A tryptophan sat just past the end of a helix, at the edge of a surface rich in aspartates. That surface, on the epsilon subunit of DNA polymerase III from Bifidobacterium, was the site for an antibody Fv.

The target sequence was: MYWDRYINRNNPRRIEPLDKPLDTYVMLDTETTGLHPEEGATIIEIGALLVTPGNENARPRFEQLVDPQRPLPEFISRLTGISDGMLRDKPTADAAMLRFHQWLDDVWPTGKPLTIIAHNAEFDIGFLDAAERAHDPDANEFDCRWLCTKEMSWELNPRKRHHRVSDLIVDYRIGDVEEHRALSDAIQEQMIYRALCREASMRGRWGRERVS

The starting antibody was: VH: DVQLQESGPSLVKPSQTLSLTCSVTGDTINVNGGSWIRKFPGNRLEYMGYVRTTRKIKYNPSLKSRISITRDTSKNQYYLDLNSVTTEDTATYYCANNDYEYWGQGTLVTVSA VL: DIVLTQSPATLSVTPGNSVSLSCRASQSVEDVLHWYQQKSHESPRLLIKFASTLASGIPSRFSGSGSGTDFTLSINSVETEDFGMYFCQQQGKKQWTFGGGTKLEIK

Predicted complex (target, then binder):
Amino acid sequence: MYWDRYINRNNPRRIEPLDKPLDTYVMLDTETTGLHPEEGATIIEIGALLVTPGNENARPRFEQLVDPQRPLPEFISRLTGISDGMLRDKPTADAAMLRFHQWLDDVWPTGKPLTIIAHNAEFDIGFLDAAERAHDPDANEFDCRWLCTKEMSWELNPRKRHHRVSDLIVDYRIGDVEEHRALSDAIQEQMIYRALCREASMRGRWGRERVS
Amino acid sequence: DVQLQESGPSLVKPSQTLSLTCSVTGDTINVNGGSWIRKFPGNRLEYMGYVRTTRKIKYNPSLKSRISITRDTSKNQYYLDLNSVTTEDTATYYCANNDYEYWGQGTLVTVSA
Amino acid sequence: DIVLTQSPATLSVTPGNSVSLSCRASQSVEDVLHWYQQKSHESPRLLIKFASTLASGIPSRFSGSGSGTDFTLSINSVETEDFGMYFCQQQGKKQWTFGGGTKLEIK
């Protein structure tokens, strides 16, 4: 069972097996102006939660609204509740990424490769990479190990038709409604990850060798 | 409490490589990244470069051909190498964490024939 | 390169009075401008981050304002421990730079 990936220009993308739940990671969610950074969509909110062994009651958090320097599409405003007015006085992507990097430097444990978990993680990592490159065209990709809870959900339950955050929070009795705000969604996604890990453990679905 | 301390030679000859170590001590929150800054005679500060938790490394373009910043997380240390030094590299060298709340005490390095 | 011009170069003040120090950027740096104090034989000390946010443990007599290109560090009722050098730094552009400093000295 392969549930994590590694993005690095100097170490090509890989899928590595997991023998047990990750115990140290950043749970990440982003809100954006659209689906595709290559078509001009940009980040408008970053939400993150540091998970380490024993920090259940005092997890470090990061939350930052980002000025896209253009009007939001109306459906984004309705979906997220984020208005142009809320974004007007917020940092642009360059300044927001600096704040995010400083937060990571402050809270991430030394000696561990940075590990990020997100739902549909290729989406969030892609937007972080785009923001990084817009600031510094010579920048490497956002160098981290990452895991996608959507892919994990598909591997565990391939017969489910729907694997969105809004579906899984109901399925695992985490909540009724996704708020579509970055930190709130990151918190729900962390609970989804825990539920998926419990399911994988109960079904003996860890490690390199599979029962077929 | 986090403490940073620079160590290395106080005198380096022109054309040699200046090598400094930043040692981080303190609580369980270790500096995954760090910065090097230098202060020239006359109170001019210059940012030299950083390494981040994401392993991103960035150098001041004016130094990019001569500078290397590396780290050893098992020792809680990061390093500065500055190649081909001249007398214009005489300065007090500081290490700091990336949000600059913690600085080393600084070490004066003189480049002299 | 973004040049940060600090003025005045030297400022003499009697303790108890208030002062303002200026930092001007050659291009906009948004609010990504930080202020440091450095006393003789000491390391720099972060005072203000992101133009106006007081760093941890810094007395409330220090405050920062401005955005874009014009920034001010204010010290309300200067104390004897405040004398020394003050530097601004920008991180709003690719090449991070420091200002030339303002020396705050006793009148």

Structures and changes in binding all came from computation, and no experiment checked them. H: and L: mark the antibody's heavy and light chains, each numbered sequentially. Residues without a prefix, like that tryptophan, Trp108, belong to the target.

We began in CDR-L1 with L:E30L, where the glutamate hydrogen-bonded to the side chain and backbone of Thr92. This was computed to be strongly unfavorable. No reliable pose emerged, perhaps because leucine could make neither bond.

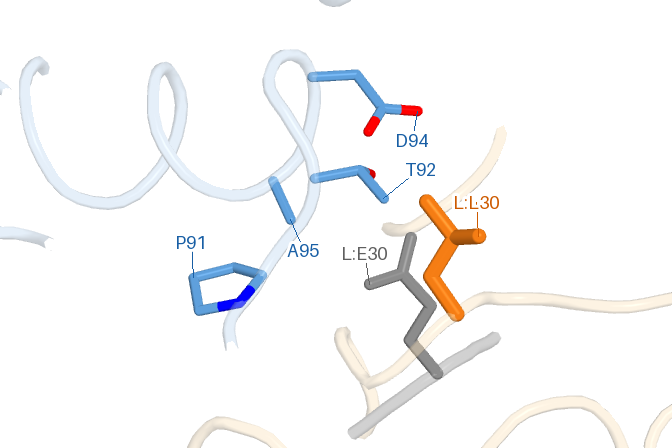
L:E30L near Thr92 and Ala95, with the old side chain gray, the new one orange and target residues blue. Only one of the repeated predictions is pictured each time, with dashes for its possible hydrogen bonds; some don't hold up in repeat predictions, and the text doesn't count them.

H:N32G + H:R55D replaced a CDR-H1 asparagine bonded to the Trp108 backbone and a CDR-H2 arginine paired with Asp143. Predicted binding was essentially unchanged, and the start remained the working design. The glycine backbone bonded to Thr110 and the aspartate lay against Gly111, possibly offsetting the losses.

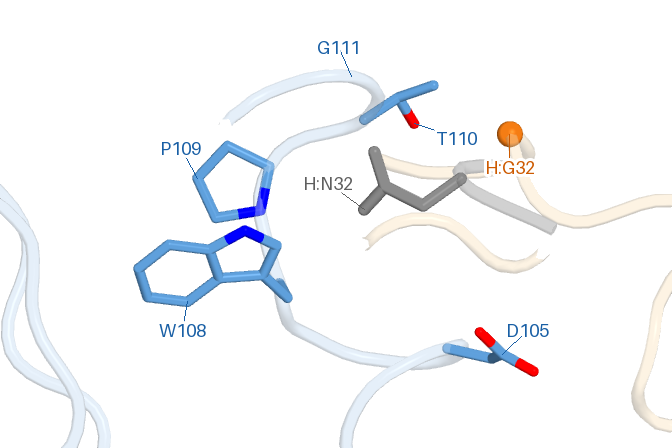
H:N32G beside Trp108, Thr110 and Gly111.

In H:K58L + L:F50L, the CDR-H2 lysine had formed a salt bridge with Asp136, and the CDR-L2 phenylalanine had rested on Arg99. The pair came out far behind in the prediction. Without a trustworthy pose, the cost could not be assigned to the lost charge or the lost ring.

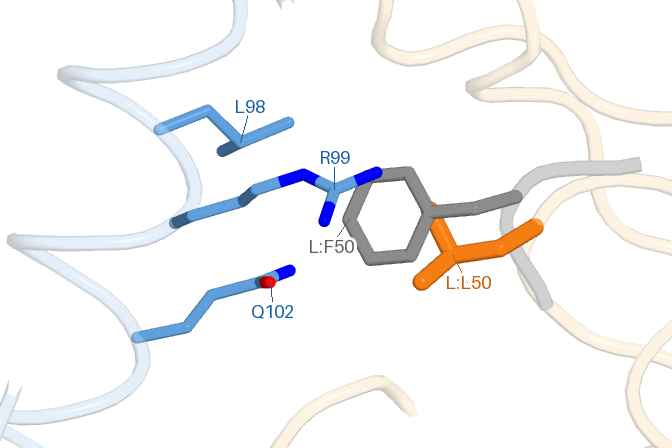
L:F50L with Leu98, Arg99 and Gln102.

Next came H:D99S + L:G92L. The CDR-H3 aspartate touched Gln102 and sat close to Asp106, while the CDR-L3 glycine had no lasting contact. This variant was predicted to bind more tightly and became the working design. The serine hydrogen-bonded to Asp106, and the leucine covered Asp94 and Ala95. Relief of charge repulsion, added packing or both could have accounted for it.

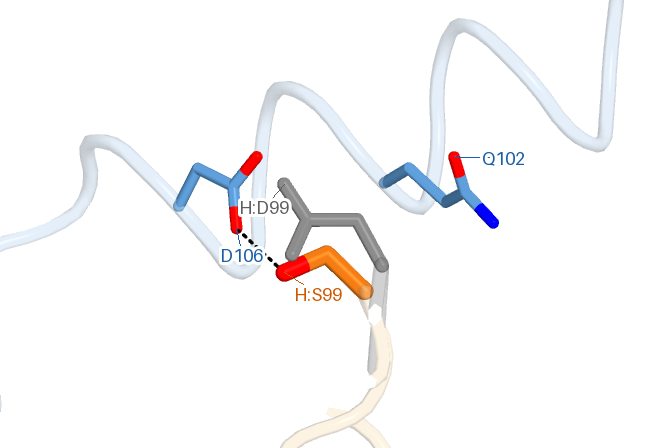
H:D99S near Gln102 and Asp106.

H:R52V + L:Q91N shortened a CDR-H2 arginine lying against His101 and Asp105, and a CDR-L3 glutamine now bonded to Gln102. The changes were expected to hurt and were dropped. Valine only grazed Asp105, and asparagine met Leu98 instead of Gln102, so either may have lacked reach.

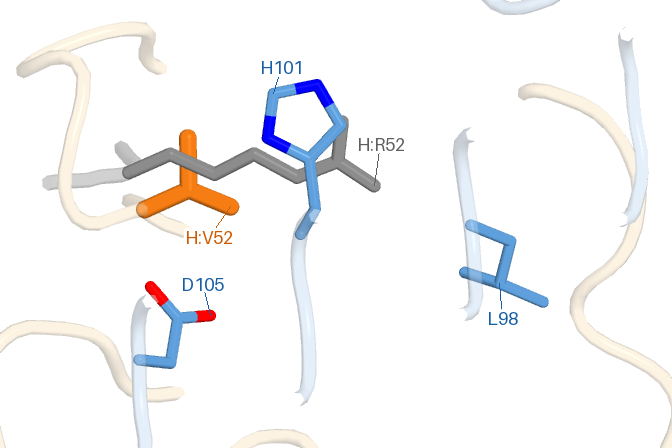
H:R52V facing His101 and Asp105.

H:N32D put a charge on the asparagine that, in this working design, bonded to the Gly111 backbone. By the model, the variant was much less likely to bind. The aspartate leaned on Thr110, while neighboring CDR-H2 lost contacts with Leu114, Phe142 and Asp143. A carboxylate probably suited this loop poorly, since it cannot donate hydrogen bonds to backbone carbonyls.

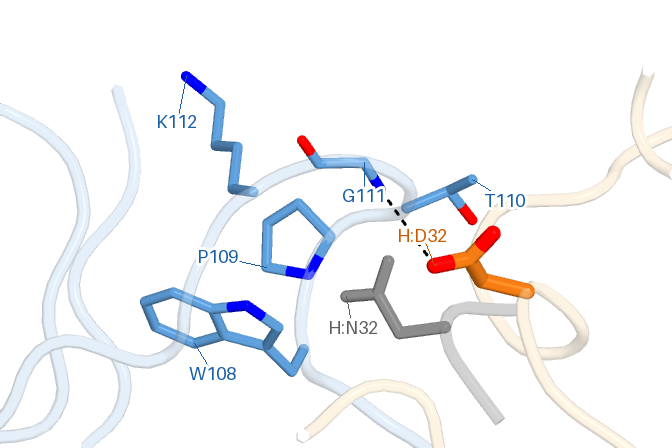
H:N32D at the loop from Trp108 to Lys112.

Then L:Q91L exchanged the glutamine bonded to Gln102 for a nonpolar residue. It came out ahead in the prediction and joined the working design. Yet the leucine only brushed Leu98 and Gln102, so the contacts did not explain the gain.

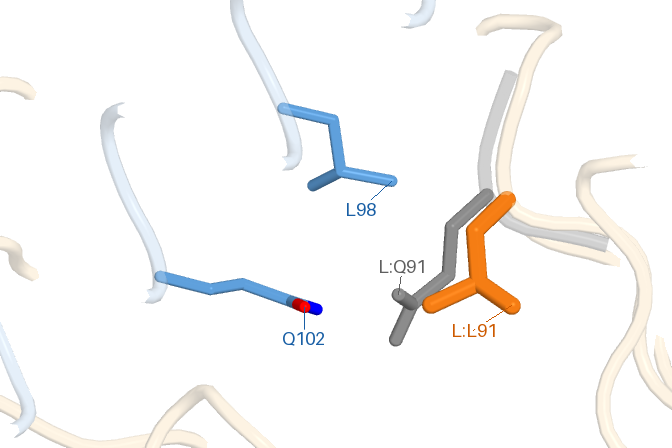
L:Q91L beside Leu98 and Gln102.

H:T53W enlarged a CDR-H2 threonine that bonded to Asp105 through both backbone and side chain, and touched Trp108 and Leu114. The variant was predicted to bind more weakly. Tryptophan bonded to His101 and spread from Leu104 to Phe142, but its side chain made no bond to Asp105. Broader contact apparently could not replace a well-placed hydroxyl.

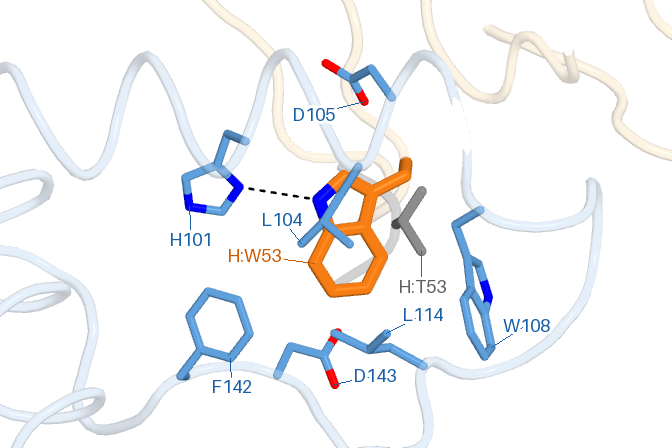
H:T53W among His101, Leu104, Asp105, Leu114 and Phe142.

We met H:N32D again on the updated working design, where the asparagine bonded to the backbones of Trp108 and Pro109. It was computed to be very unfavorable. The aspartate bonded to Thr110 and Gly111 instead, while H:Thr53 lost Trp108 and Leu114. The charge again seemed to disturb the neighboring fit.

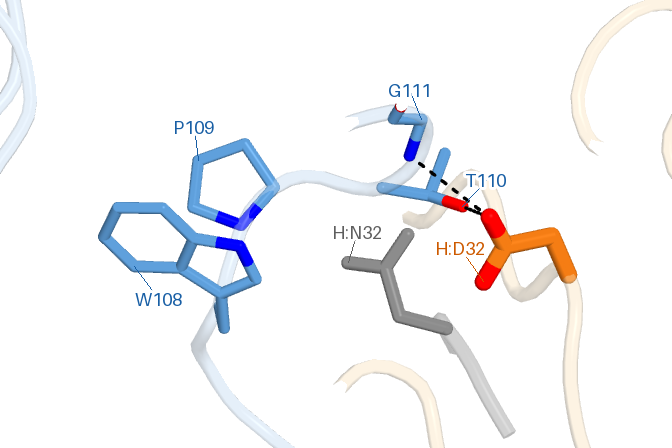
H:N32D with Trp108, Pro109, Thr110 and Gly111.

H:K56R + L:T53E changed a CDR-H2 lysine paired with Glu132 and a CDR-L2 threonine with no regular partner. Together they were expected to help, and both entered the working design. The arginine paired with Asp136 and touched Ala139, the glutamate paired with Arg99, and H:Arg52 gained a bond to His135. Both mutations matched local charges, though neither was tested alone.

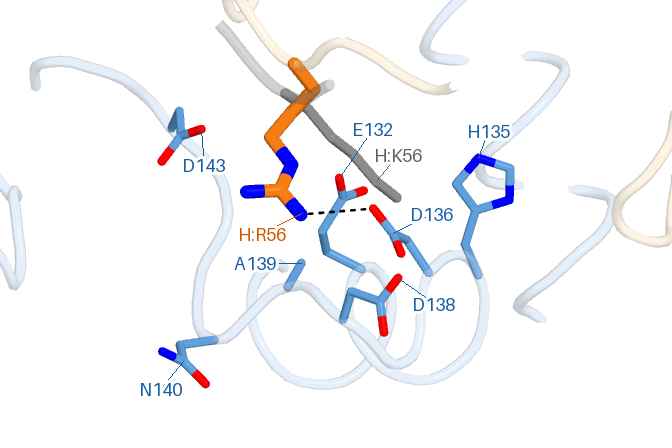
H:K56R near Glu132, Asp136 and Ala139.

H:T53F placed a ring where the threonine bonded to Asp105 and contacted Trp108 and Leu114. This came out behind in the prediction. Phenylalanine nestled against Leu104, Trp108 and Leu114 but made no hydrogen bond to Asp105, which was the likely cost.

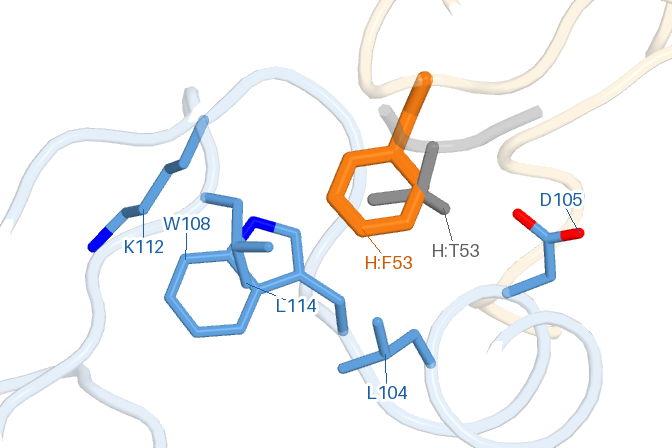
H:T53F among Leu104, Asp105, Trp108 and Leu114.

With H:R52I, we lost an arginine that lay along His101 and Asp105 and bonded to His135. The model made binding far less likely. Isoleucine still touched His101 and Asp105 but missed His135, and H:Ser99 let go of Asp106. A long, positive side chain was probably a better match for this acidic patch.

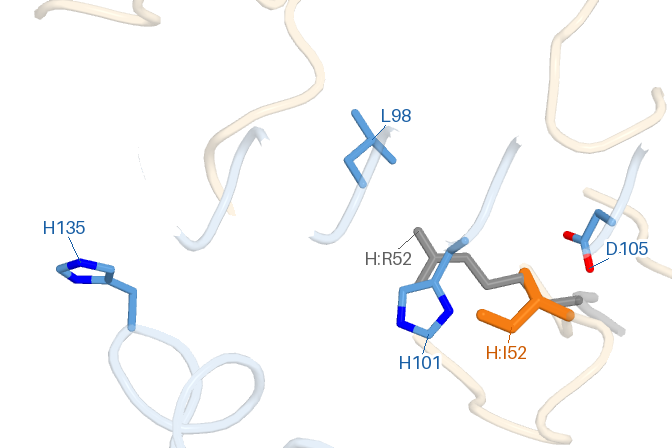
H:R52I with His101, Asp105 and His135.

L:E53T + L:L92G restored the starting residues in place of the glutamate paired with Arg99 and the leucine on Asp94 and Ala95. The prediction hardly moved, and the working design stood. Threonine found no stable partner and glycine just skimmed Asp94. This hinted that the earlier gains owed more to the accompanying H:K56R and H:D99S.

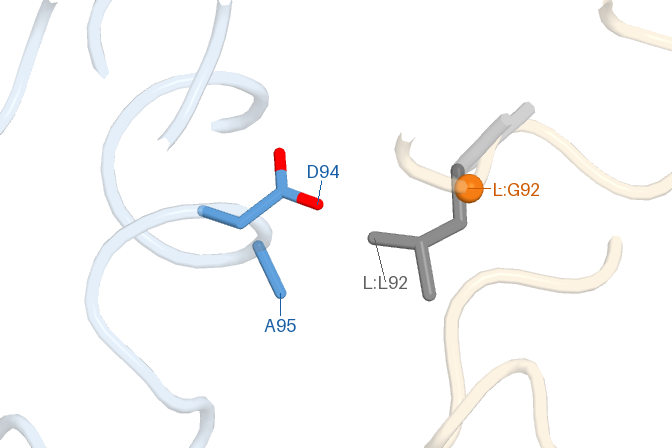
L:L92G beside Asp94 and Ala95.

H:T53V + L:L91N altered the threonine bonded to Asp105 and the leucine lightly touching Leu98. Weaker binding was predicted. Valine kept the backbone bond and the packing but lacked the hydroxyl, while asparagine made only faint contacts. That fitted the other substitutions of H:Thr53, although the light-chain mutation may have contributed.

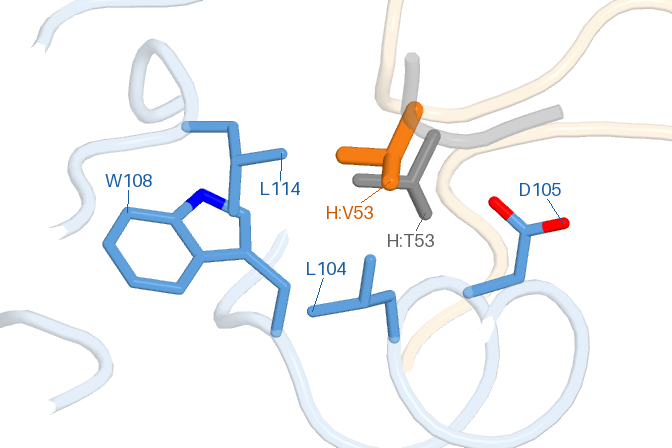
H:T53V with Asp105, Trp108 and Leu114.

L:F50V removed the ring lying on Leu98 and Arg99. This was expected to hurt badly. Valine scarcely reached Arg99, and H:Arg52 lost His135. A broad aromatic face seemed to matter here, which might also explain the earlier result with leucine.

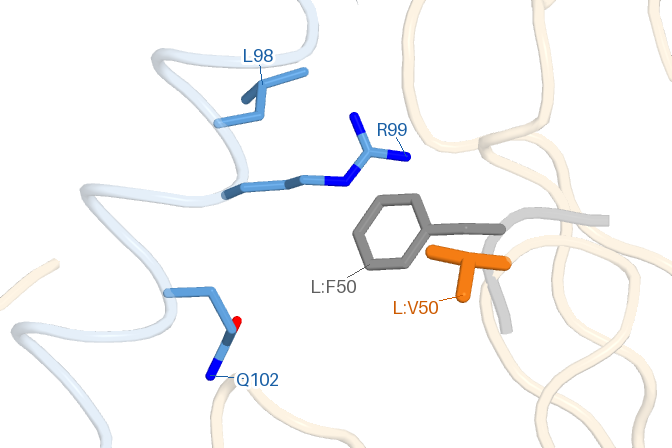
L:F50V facing Leu98 and Arg99.

H:R52F + L:H34L replaced the arginine spanning His101, Asp105 and His135, and a CDR-L1 histidine glancing off Gln102. The combination was computed to be unfavorable. Phenylalanine contacted Leu98, His101, Gln102 and Asp105, but H:Thr53 lost its side-chain bond to Asp105, and the leucine had no consistent contact. Bulk appeared not to substitute for arginine, though the two effects were not separated.

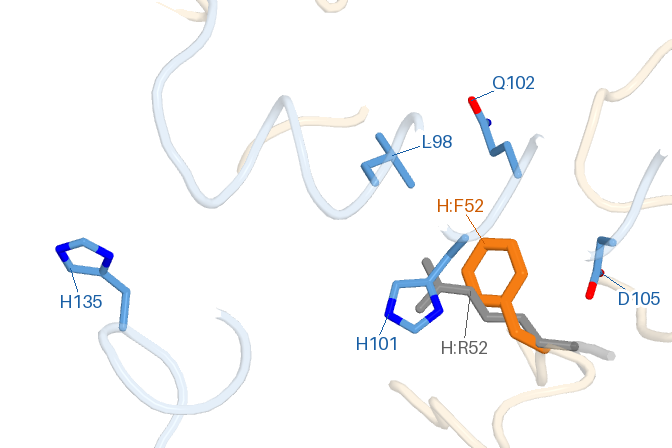
H:R52F among Leu98, His101, Gln102 and Asp105.

The best design therefore carried H:K56R + H:D99S + L:T53E + L:Q91L + L:G92L. It had a confidently modelled interface and was predicted to bind much more tightly than the start.

Its sequence was: VH: DVQLQESGPSLVKPSQTLSLTCSVTGDTINVNGGSWIRKFPGNRLEYMGYVRTTRRIKYNPSLKSRISITRDTSKNQYYLDLNSVTTEDTATYYCANNSYEYWGQGTLVTVSA VL: DIVLTQSPATLSVTPGNSVSLSCRASQSVEDVLHWYQQKSHESPRLLIKFASELASGIPSRFSGSGSGTDFTLSINSVETEDFGMYFCQQLLKKQWTFGGGTKLEIK

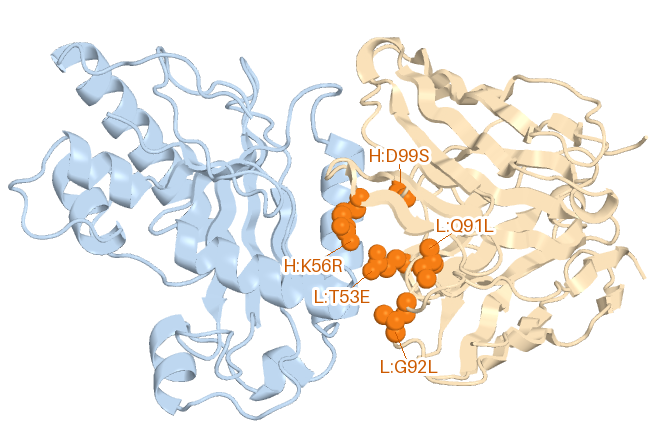
The final complex, with the target pale blue, the antibody pale orange and the mutated side chains as orange spheres.

So what did this target want? Around Asp105, the predictions favored a small hydroxyl-bearing residue at H:53 and arginine at H:52, reaching to His135. They favored an aromatic ring at L:50 over Leu98 and Arg99, and a hydrogen-bonding glutamate at L:30 for Thr92. The best design also set positive residues at H:56 and H:58 against Asp136, and a neutral serine at H:99 beside Asp106, although these were only changed in pairs. Leucine was preferred at L:91 for unclear reasons, while L:Glu53 and L:Leu92 looked dispensable.

The predictions argued against a negative charge at H:32 by the Trp108 loop, against shrinking L:Phe50, and against trading the polar groups at H:52, H:53 or L:30 for hydrophobic ones, even when those covered more of the target.